# Substitutions in a minibinder against a bacterial cupin

The target is a bacterial Cupin type-2 domain-containing protein.

Target sequence: MIRCVRLLTGADQQSHVQIGRLDLSPGRNDDLVSAAMASTRVTAEETATGGTLAWHTAPVRQLVVTLAGTLVFTTRDGEEFTLAPGDVLLAEDTAGSGHQWRLVDDDPWRRLYIVLADGAEVPFLAD

Starting binder sequence: QRPRFSEEERERRTREMLDGIESIWRQYYLHHGGDYEKALEAFRRLVRAQDADPDAVFAKLEEVLEERAR

Backbone model:
């Protein structure tokens, strides 16, 4: 199972949180595999321990794959969630009030950003 | 329909953006692949959504961008 948190802008122009997972099903080799997700660019970033970022929206619709570090994200209306190593964030709150985050352990936050192609489908299942 | 905020709340939201502006801008710029115009367009949407003072925010952004050009 791959935990995925979906962060999206509601009709109220606030960021909202859906906890869930990526939809994985049997592949050709006994592996569990998702449907393909069209993407355009991948970058890697590292933020030193103690890092934070003030209120912002997702700059683009993207996946954020946490490789190391534990983050707490908050929305303006008070929803909160953590990201830990192996977690995926589906960042879709590209408008509205946005979110902020802080790194909450002694490891740096190491992550990949995967920019999704326009209209890309993401195999997300809400819990 | 955008909510109307008090002068005090607008000032607070402006200060929050100014405090984080360099890091926020860097994220927009990098995640748009260094496309200045796309990043700026997305950043304008952010400023509008925060109901912050755009003149103050963009004046600060210009200052940050000039510093980095040195």
């Amino acid at each position: 199972m791959i935990r995925c948190v979906r962060l999206l802008t509601g009709a109220d122009q606030q960021s909202h949180v859906q906890i869930g997972r990526l939809d994985l099903s049997p592949g050709r080799n006994d592996d569990l595999v998702s449907a393909a997700m069209a993407s355009t660019r991948v970058t890697a970033e590292e933020t030193a321990t103690g890092g934070t970022l003030a209120w912002h929206t997702a700059p683009v619709r993207q996946l954020v794959v946490t490789l190391a570090g534990t983050l707490v994200f908050t929305t303006r209306d008070g929803e909160e969630f953590t990201l830990a190593p192996g977690d995926v964030l589906l960042a879709e709150d590209t408008a509205g009030s946005g979110h902020q985050w802080r790194l909450v352990d002694d490891d740096p936050w190491r992550r990949l950003y995967i920019v999704l192609a326009d209209g890309a489908e993401v195999p997300f299942l809400a819990d | 329909q955008r909510p109307r905020f008090s002068e005090e709340e607008r000032e607070r939201r402006t200060r929050e953006m100014l405090d984080g502006i360099e890091s926020i801008w860097r994220q927009y710029y990098l995640h748009h692949g260094g496309d200045y115009e796309k990043a700026l367009e997305a950043f304008r949407r952010l400023v509008r959504a925060q109901d912050a003072d755009p003149d103050a925010v963009f004046a600060k952004l210009e200052e940050v961008l000039e510093e980095r050009a040195r």

Nothing here is measured: every structure and every effect on binding is a computed prediction.

## L46E

Q: Would L46E hurt how this binder sticks to the target?

A: Yes, it is predicted to hurt badly. In helix 2, the binder's L46 rests against target H56, and with glutamate the model finds no reliable binding arrangement. A charge probably suits this packing site poorly.

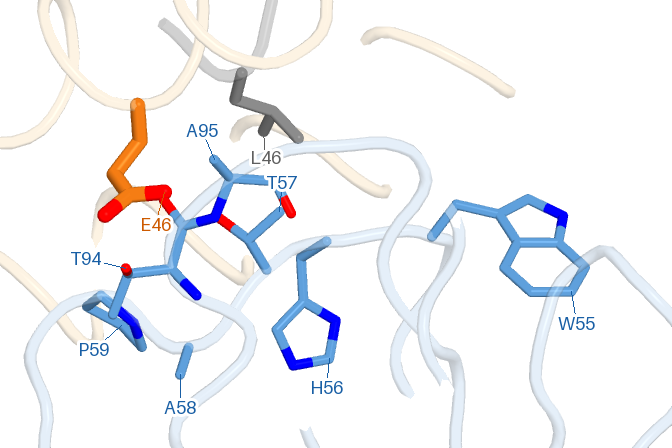
L46E overlaid on the parent's pose, with the old side chain gray, the new one orange and target residues, including W55 and H56, blue. Throughout, dashed lines are the polar contacts of just the one model drawn; the discussion ignores those that don't recur across predictions.

## G33E

Q: What's the binding verdict on G33E?

A: Unfavorable: much weaker predicted binding. The binder's loop residue G33 only grazes target R41, and the glutamate design cannot be placed with confidence. The contacts do not explain this, since the opposite charges should attract.

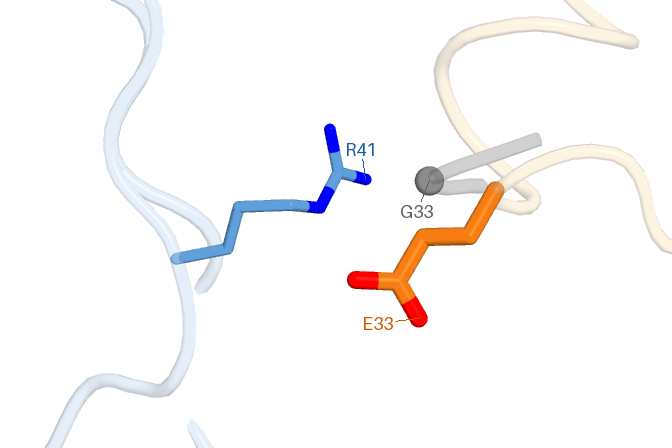
G33E beside target R41.

## H31Q

Q: Would ordering H31Q give me a better binder than the parent sequence?

A: No, a far worse one is predicted. In helix 1, H31 hydrogen-bonds to target E45 and Q62, bonds through its backbone to R41, and lies against P59 and Y113. Glutamine leaves no convincing complex, perhaps because it keeps the polarity but lacks the ring.

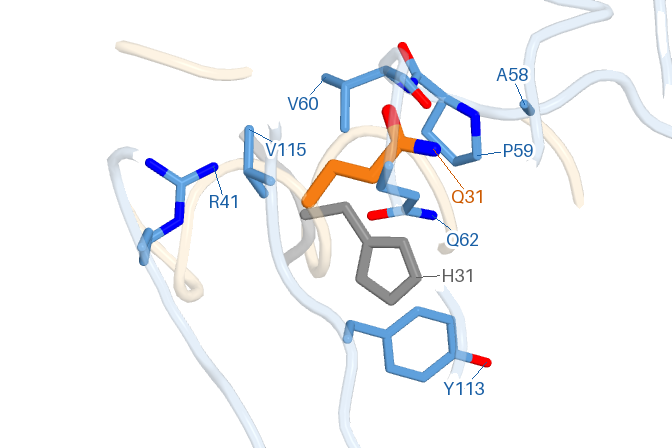
H31Q overlaid on the parent's pose, near target R41, P59, Q62 and Y113.

## Q50N

Q: Could you say whether Q50N is a favorable change for binding?

A: It is predicted to be unfavorable. Like Q50 in helix 2, asparagine hydrogen-bonds to target R76 and the S97 backbone. Binder E16 gains contact with target W55, but binder Q27 loses its bond to H56, and H31 its bonds to R41 and E45. The shorter side chain may shift the whole binder.

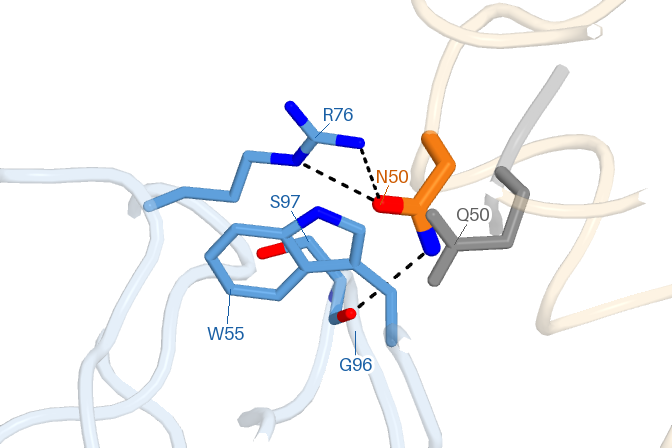
Q50N among target W55, R76, G96 and S97.

## R12L

Q: How does the R12L design fare against the parent sequence?

A: It fares worse in the prediction. R12, in helix 1, sits near the similarly charged target R76, while leucine makes no lasting contact. Removing a repulsion might be expected to help, so the contacts leave this loss unexplained.

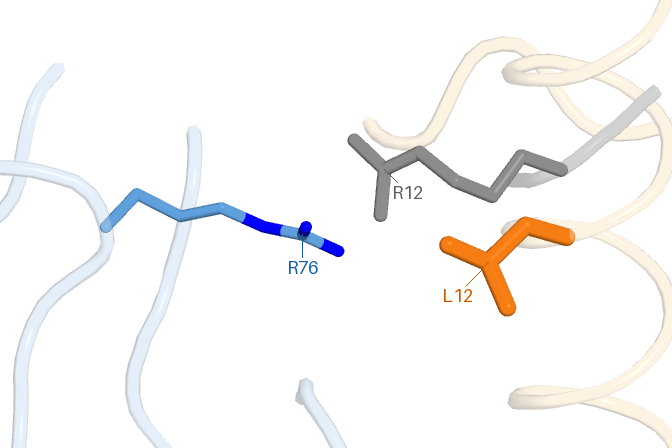
R12L and target R76.

## R12D and G33W

Q: Would R12D with G33W hurt binding?

A: Yes, severely, according to the model. The original residues lie near target R76 and R41 respectively, and the new design has no dependable placement. The damage cannot be assigned to either the helix 1 charge reversal or the bulky loop residue.

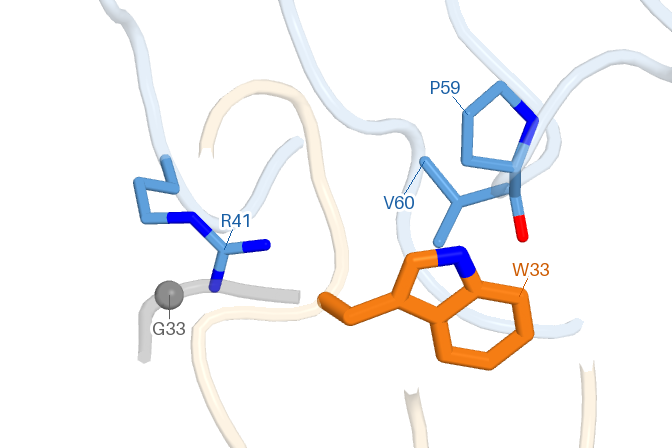
G33W overlaid on the parent's pose, near target R41, P59 and V60.

## S23D and A42V

Q: What's the verdict on S23D with A42V?

A: Indifferent: no real change is predicted, and neither is kept. Before and after, position 23 in helix 1 only brushes target L53, as position 42 in helix 2 does P59. Both seem peripheral.

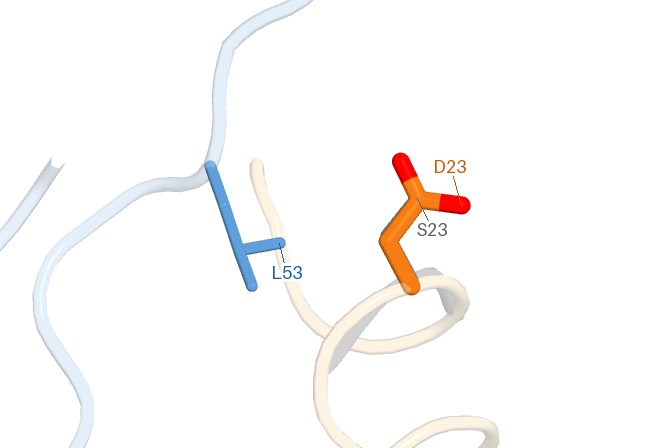
S23D beside target L53.

## H31M

Q: Would ordering H31M give me a better binder?

A: No, a worse one is expected. Methionine can pack, but cannot reproduce histidine's hydrogen bonds to target E45 and Q62, and the binder's placement becomes uncertain. Hydrophobic bulk alone appears insufficient here.

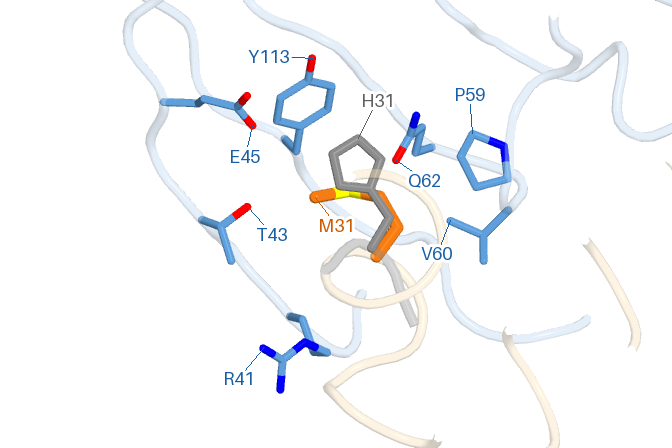
H31M among target E45, P59, Q62 and Y113.

## H32L

Q: Is H32L a favorable change for binding?

A: Yes, it is predicted to be favorable, and this design becomes the parent sequence. At the end of helix 1, H32 hydrogen-bonds to the target's P59 backbone and touches V60. Leucine trades those contacts for packing against P59, whose nonpolar ring plausibly suits a hydrophobic neighbor.

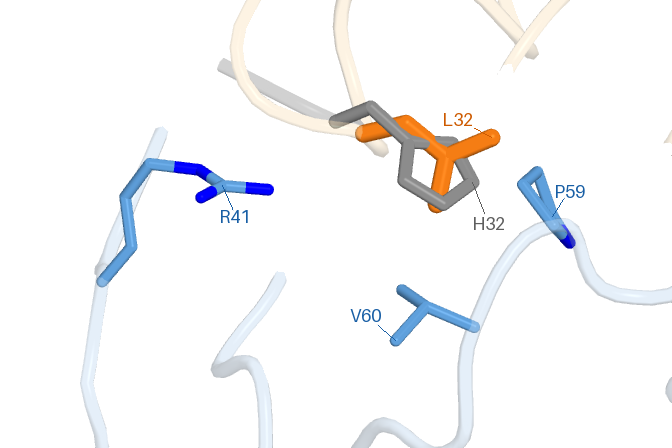
H32L near target R41, P59 and V60.

## Q27H and G33E

Q: How does Q27H with G33E fare against the parent sequence?

A: It is predicted to fare better, and both substitutions are carried forward. In helix 1, H27 gives up glutamine's hydrogen bond to target H56 and lies against L53, H56 and P59. In the loop, E33 forms a salt bridge with target R41. Meanwhile, binder I24 loses packing against L53 and H56, and H31 loses its bond to Q62.

G33E alone was very harmful in the earlier prediction, so its effect may depend on H27, L32 or both.

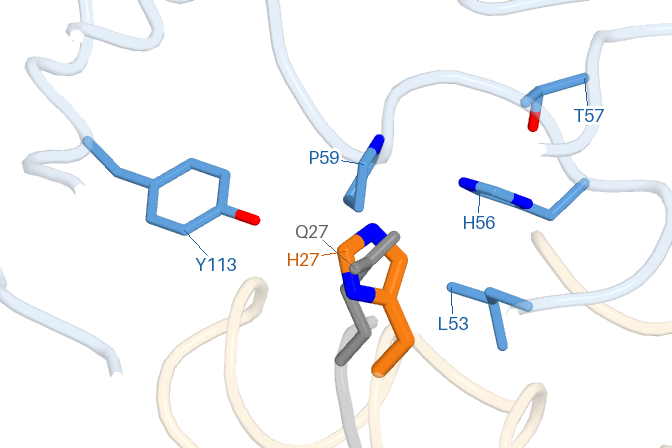
Q27H near target L53, H56 and P59.

## R12E and S23D

Q: Would R12E with S23D hurt binding?

A: No, the model suggests no real effect, and the parent sequence stays. Position 12 now lacks a stable target contact with either charge, and position 23 still only skims target L53.

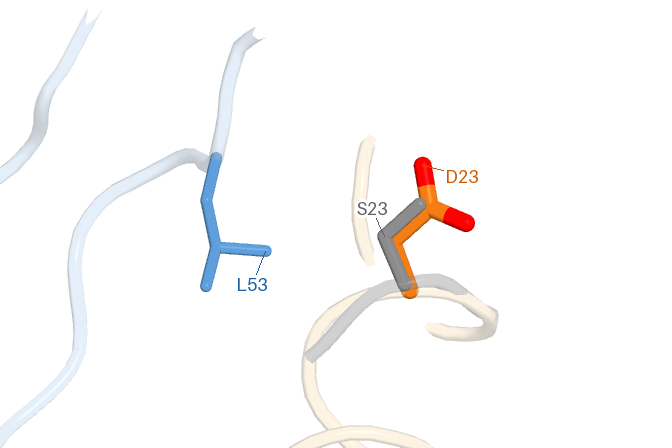
S23D and target L53.

## L46S

Q: What's the binding verdict on L46S?

A: Unfavorable: far weaker predicted binding. In the parent sequence, L46 nestles against target W55 and H56. Small, polar serine hardly reaches them, which suggests that these rings need a substantial nonpolar partner.

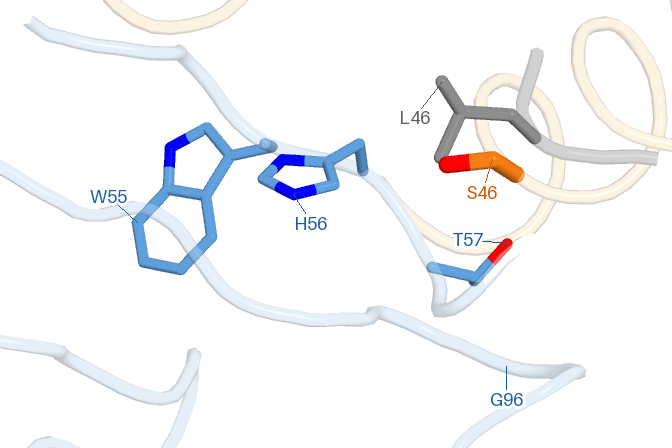
L46S near target W55 and H56.

## L46A

Q: Would ordering L46A give me a better binder?

A: No, a much worse one is predicted. Alanine is nonpolar and suits helices, yet it keeps none of leucine's contact with target W55 and H56. Reach apparently matters as well as hydrophobicity.

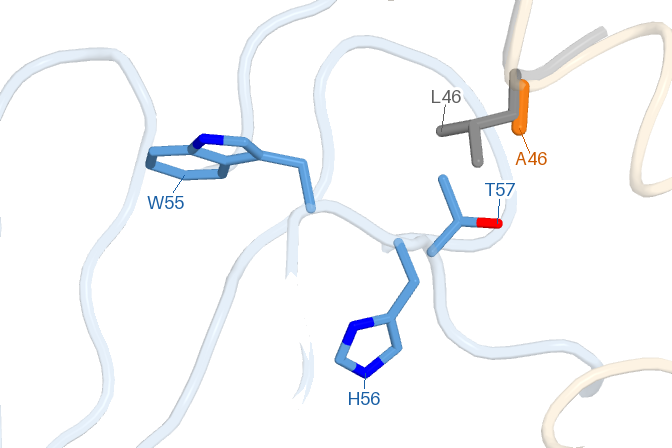
L46A near target W55, H56 and T57.

## Y28T

Q: Could you say whether Y28T favors binding?

A: It is predicted to be highly unfavorable. From helix 1, Y28 hydrogen-bonds to both the backbone and side chain of target T57 and leans on P59. Threonine yields no trustworthy complex, probably because it lacks the ring and its hydroxyl cannot reach as far.

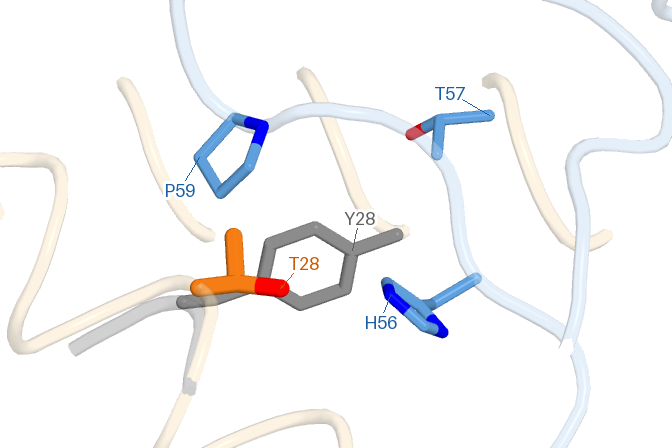
Y28T near target H56, T57 and P59.

## Q50D

Q: How does Q50D fare against the parent sequence?

A: It fares far worse in the model, with no settled binding position. Q50 bonds to target R76 and the S97 backbone. Aspartate could attract arginine, but it is shorter and has no amide to donate a hydrogen bond, either of which may matter.

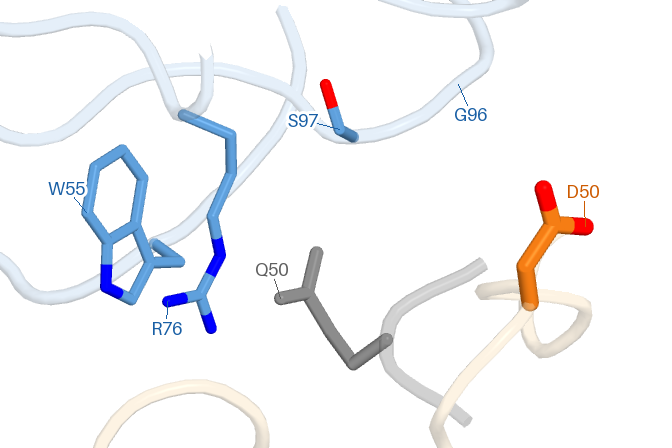
Q50D overlaid on the parent's pose, near target R76 and S97.

## S23V and Q50E

Q: Would S23V with Q50E hurt binding?

A: Yes, a large loss is predicted, and the binder cannot be reliably placed. S23 scarcely meets target L53, whereas Q50 bonds to R76 and S97. Losing the amide is the likelier cause, although this design does not separate the substitutions.

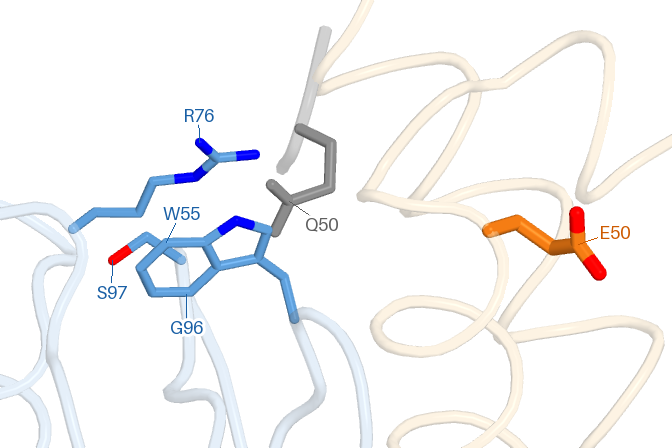
Q50E overlaid on the parent's pose, near target W55, R76 and S97.

## H31N

Q: What's the verdict on H31N?

A: Unfavorable: weaker predicted binding. Asparagine retains the backbone bond to target R41 and the packing against P59, but loses E45 and Y113. Histidine seems to combine reach, polarity and a flat surface as none of the tested replacements does.

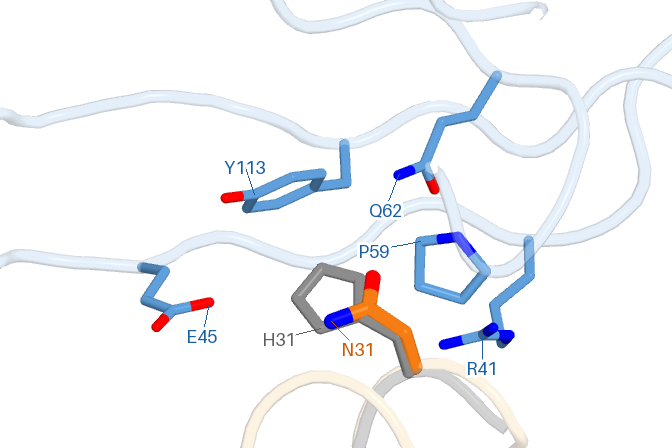
H31N among target R41, E45, P59 and Y113.

## I24V

Q: Would ordering I24V give me a better binder?

A: Yes, a better one is predicted, and it becomes the parent sequence. In helix 1, I24 has only glancing contact with target residues L53 through H56, while valine settles against A54. The smaller branched side chain may fit this target loop more neatly.

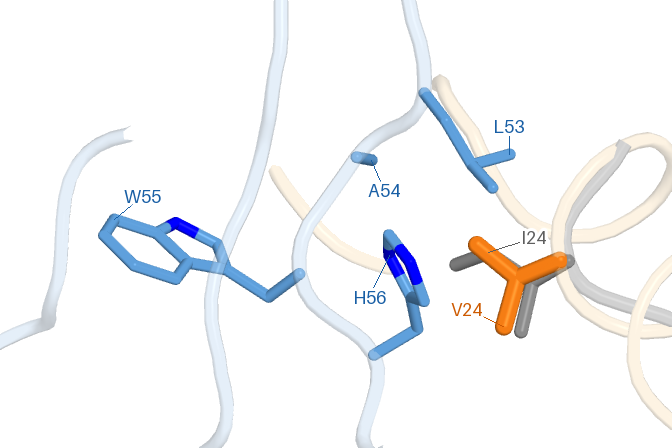
I24V beside target L53, A54, W55 and H56.

## V24M and Y28T

Q: Is V24M with Y28T a favorable change?

A: No, it is predicted to be very unfavorable, with no credible bound arrangement. It replaces the residues that meet target A54, T57 and P59. Y28T alone already causes a large predicted loss, so methionine's own effect is unknown.

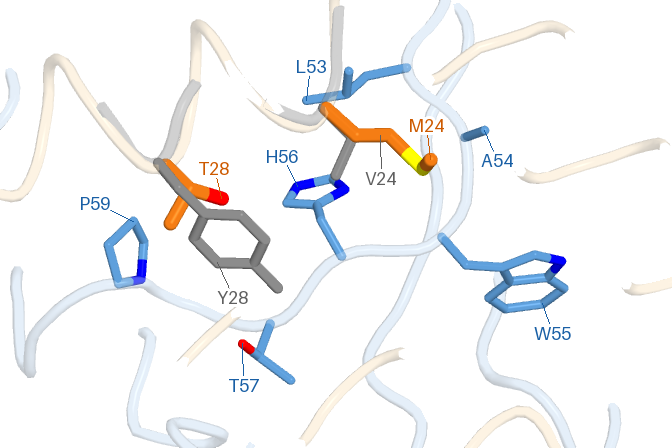
V24M and Y28T near target A54, T57 and P59.

## What this target wants from a binder

The best design carries I24V, Q27H, H32L and G33E. Its interface is modelled with confidence, and it is predicted to bind far better than the starting design.

Final sequence: QRPRFSEEERERRTREMLDGIESVWRHYYLHLEGDYEKALEAFRRLVRAQDADPDAVFAKLEEVLEERAR

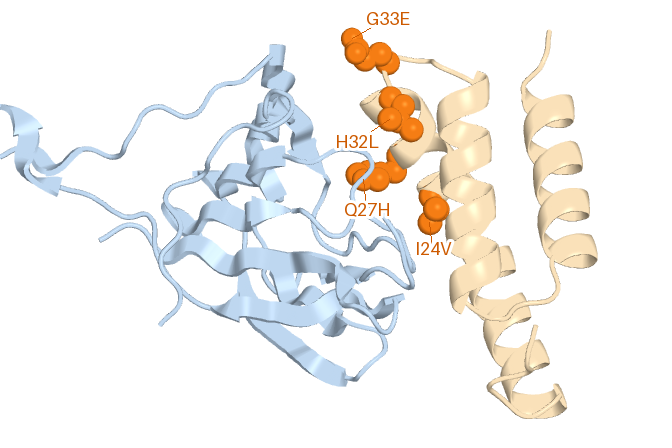
The final complex, with the target pale blue, the binder pale orange and the substituted side chains as orange spheres.

In binder helix 1, the predictions favor tyrosine at 28 to bond with target T57, and histidine at 31 to reach E45 and Y113. Both also pack around target P59, as does the favored leucine at 32. In helix 2, they favor a large nonpolar leucine at 46 against target W55 and H56, and glutamine's long, neutral amide at 50 for R76 and the S97 backbone.

Around this core, the predictions favor compact valine at 24 against target A54. Histidine at 27 and glutamate at 33, which pairs with target R41, are favored together when L32 is present.

The predictions argue against small or acidic residues at binder position 46, shorter or acidic ones at 50, removing the rings at 28 and 31, and adding G33E alone to the starting sequence. Positions 23 and 42 appear tolerant, while no design altering position 12 brings a gain. An opposite charge nearby is not enough to make a substitution favorable.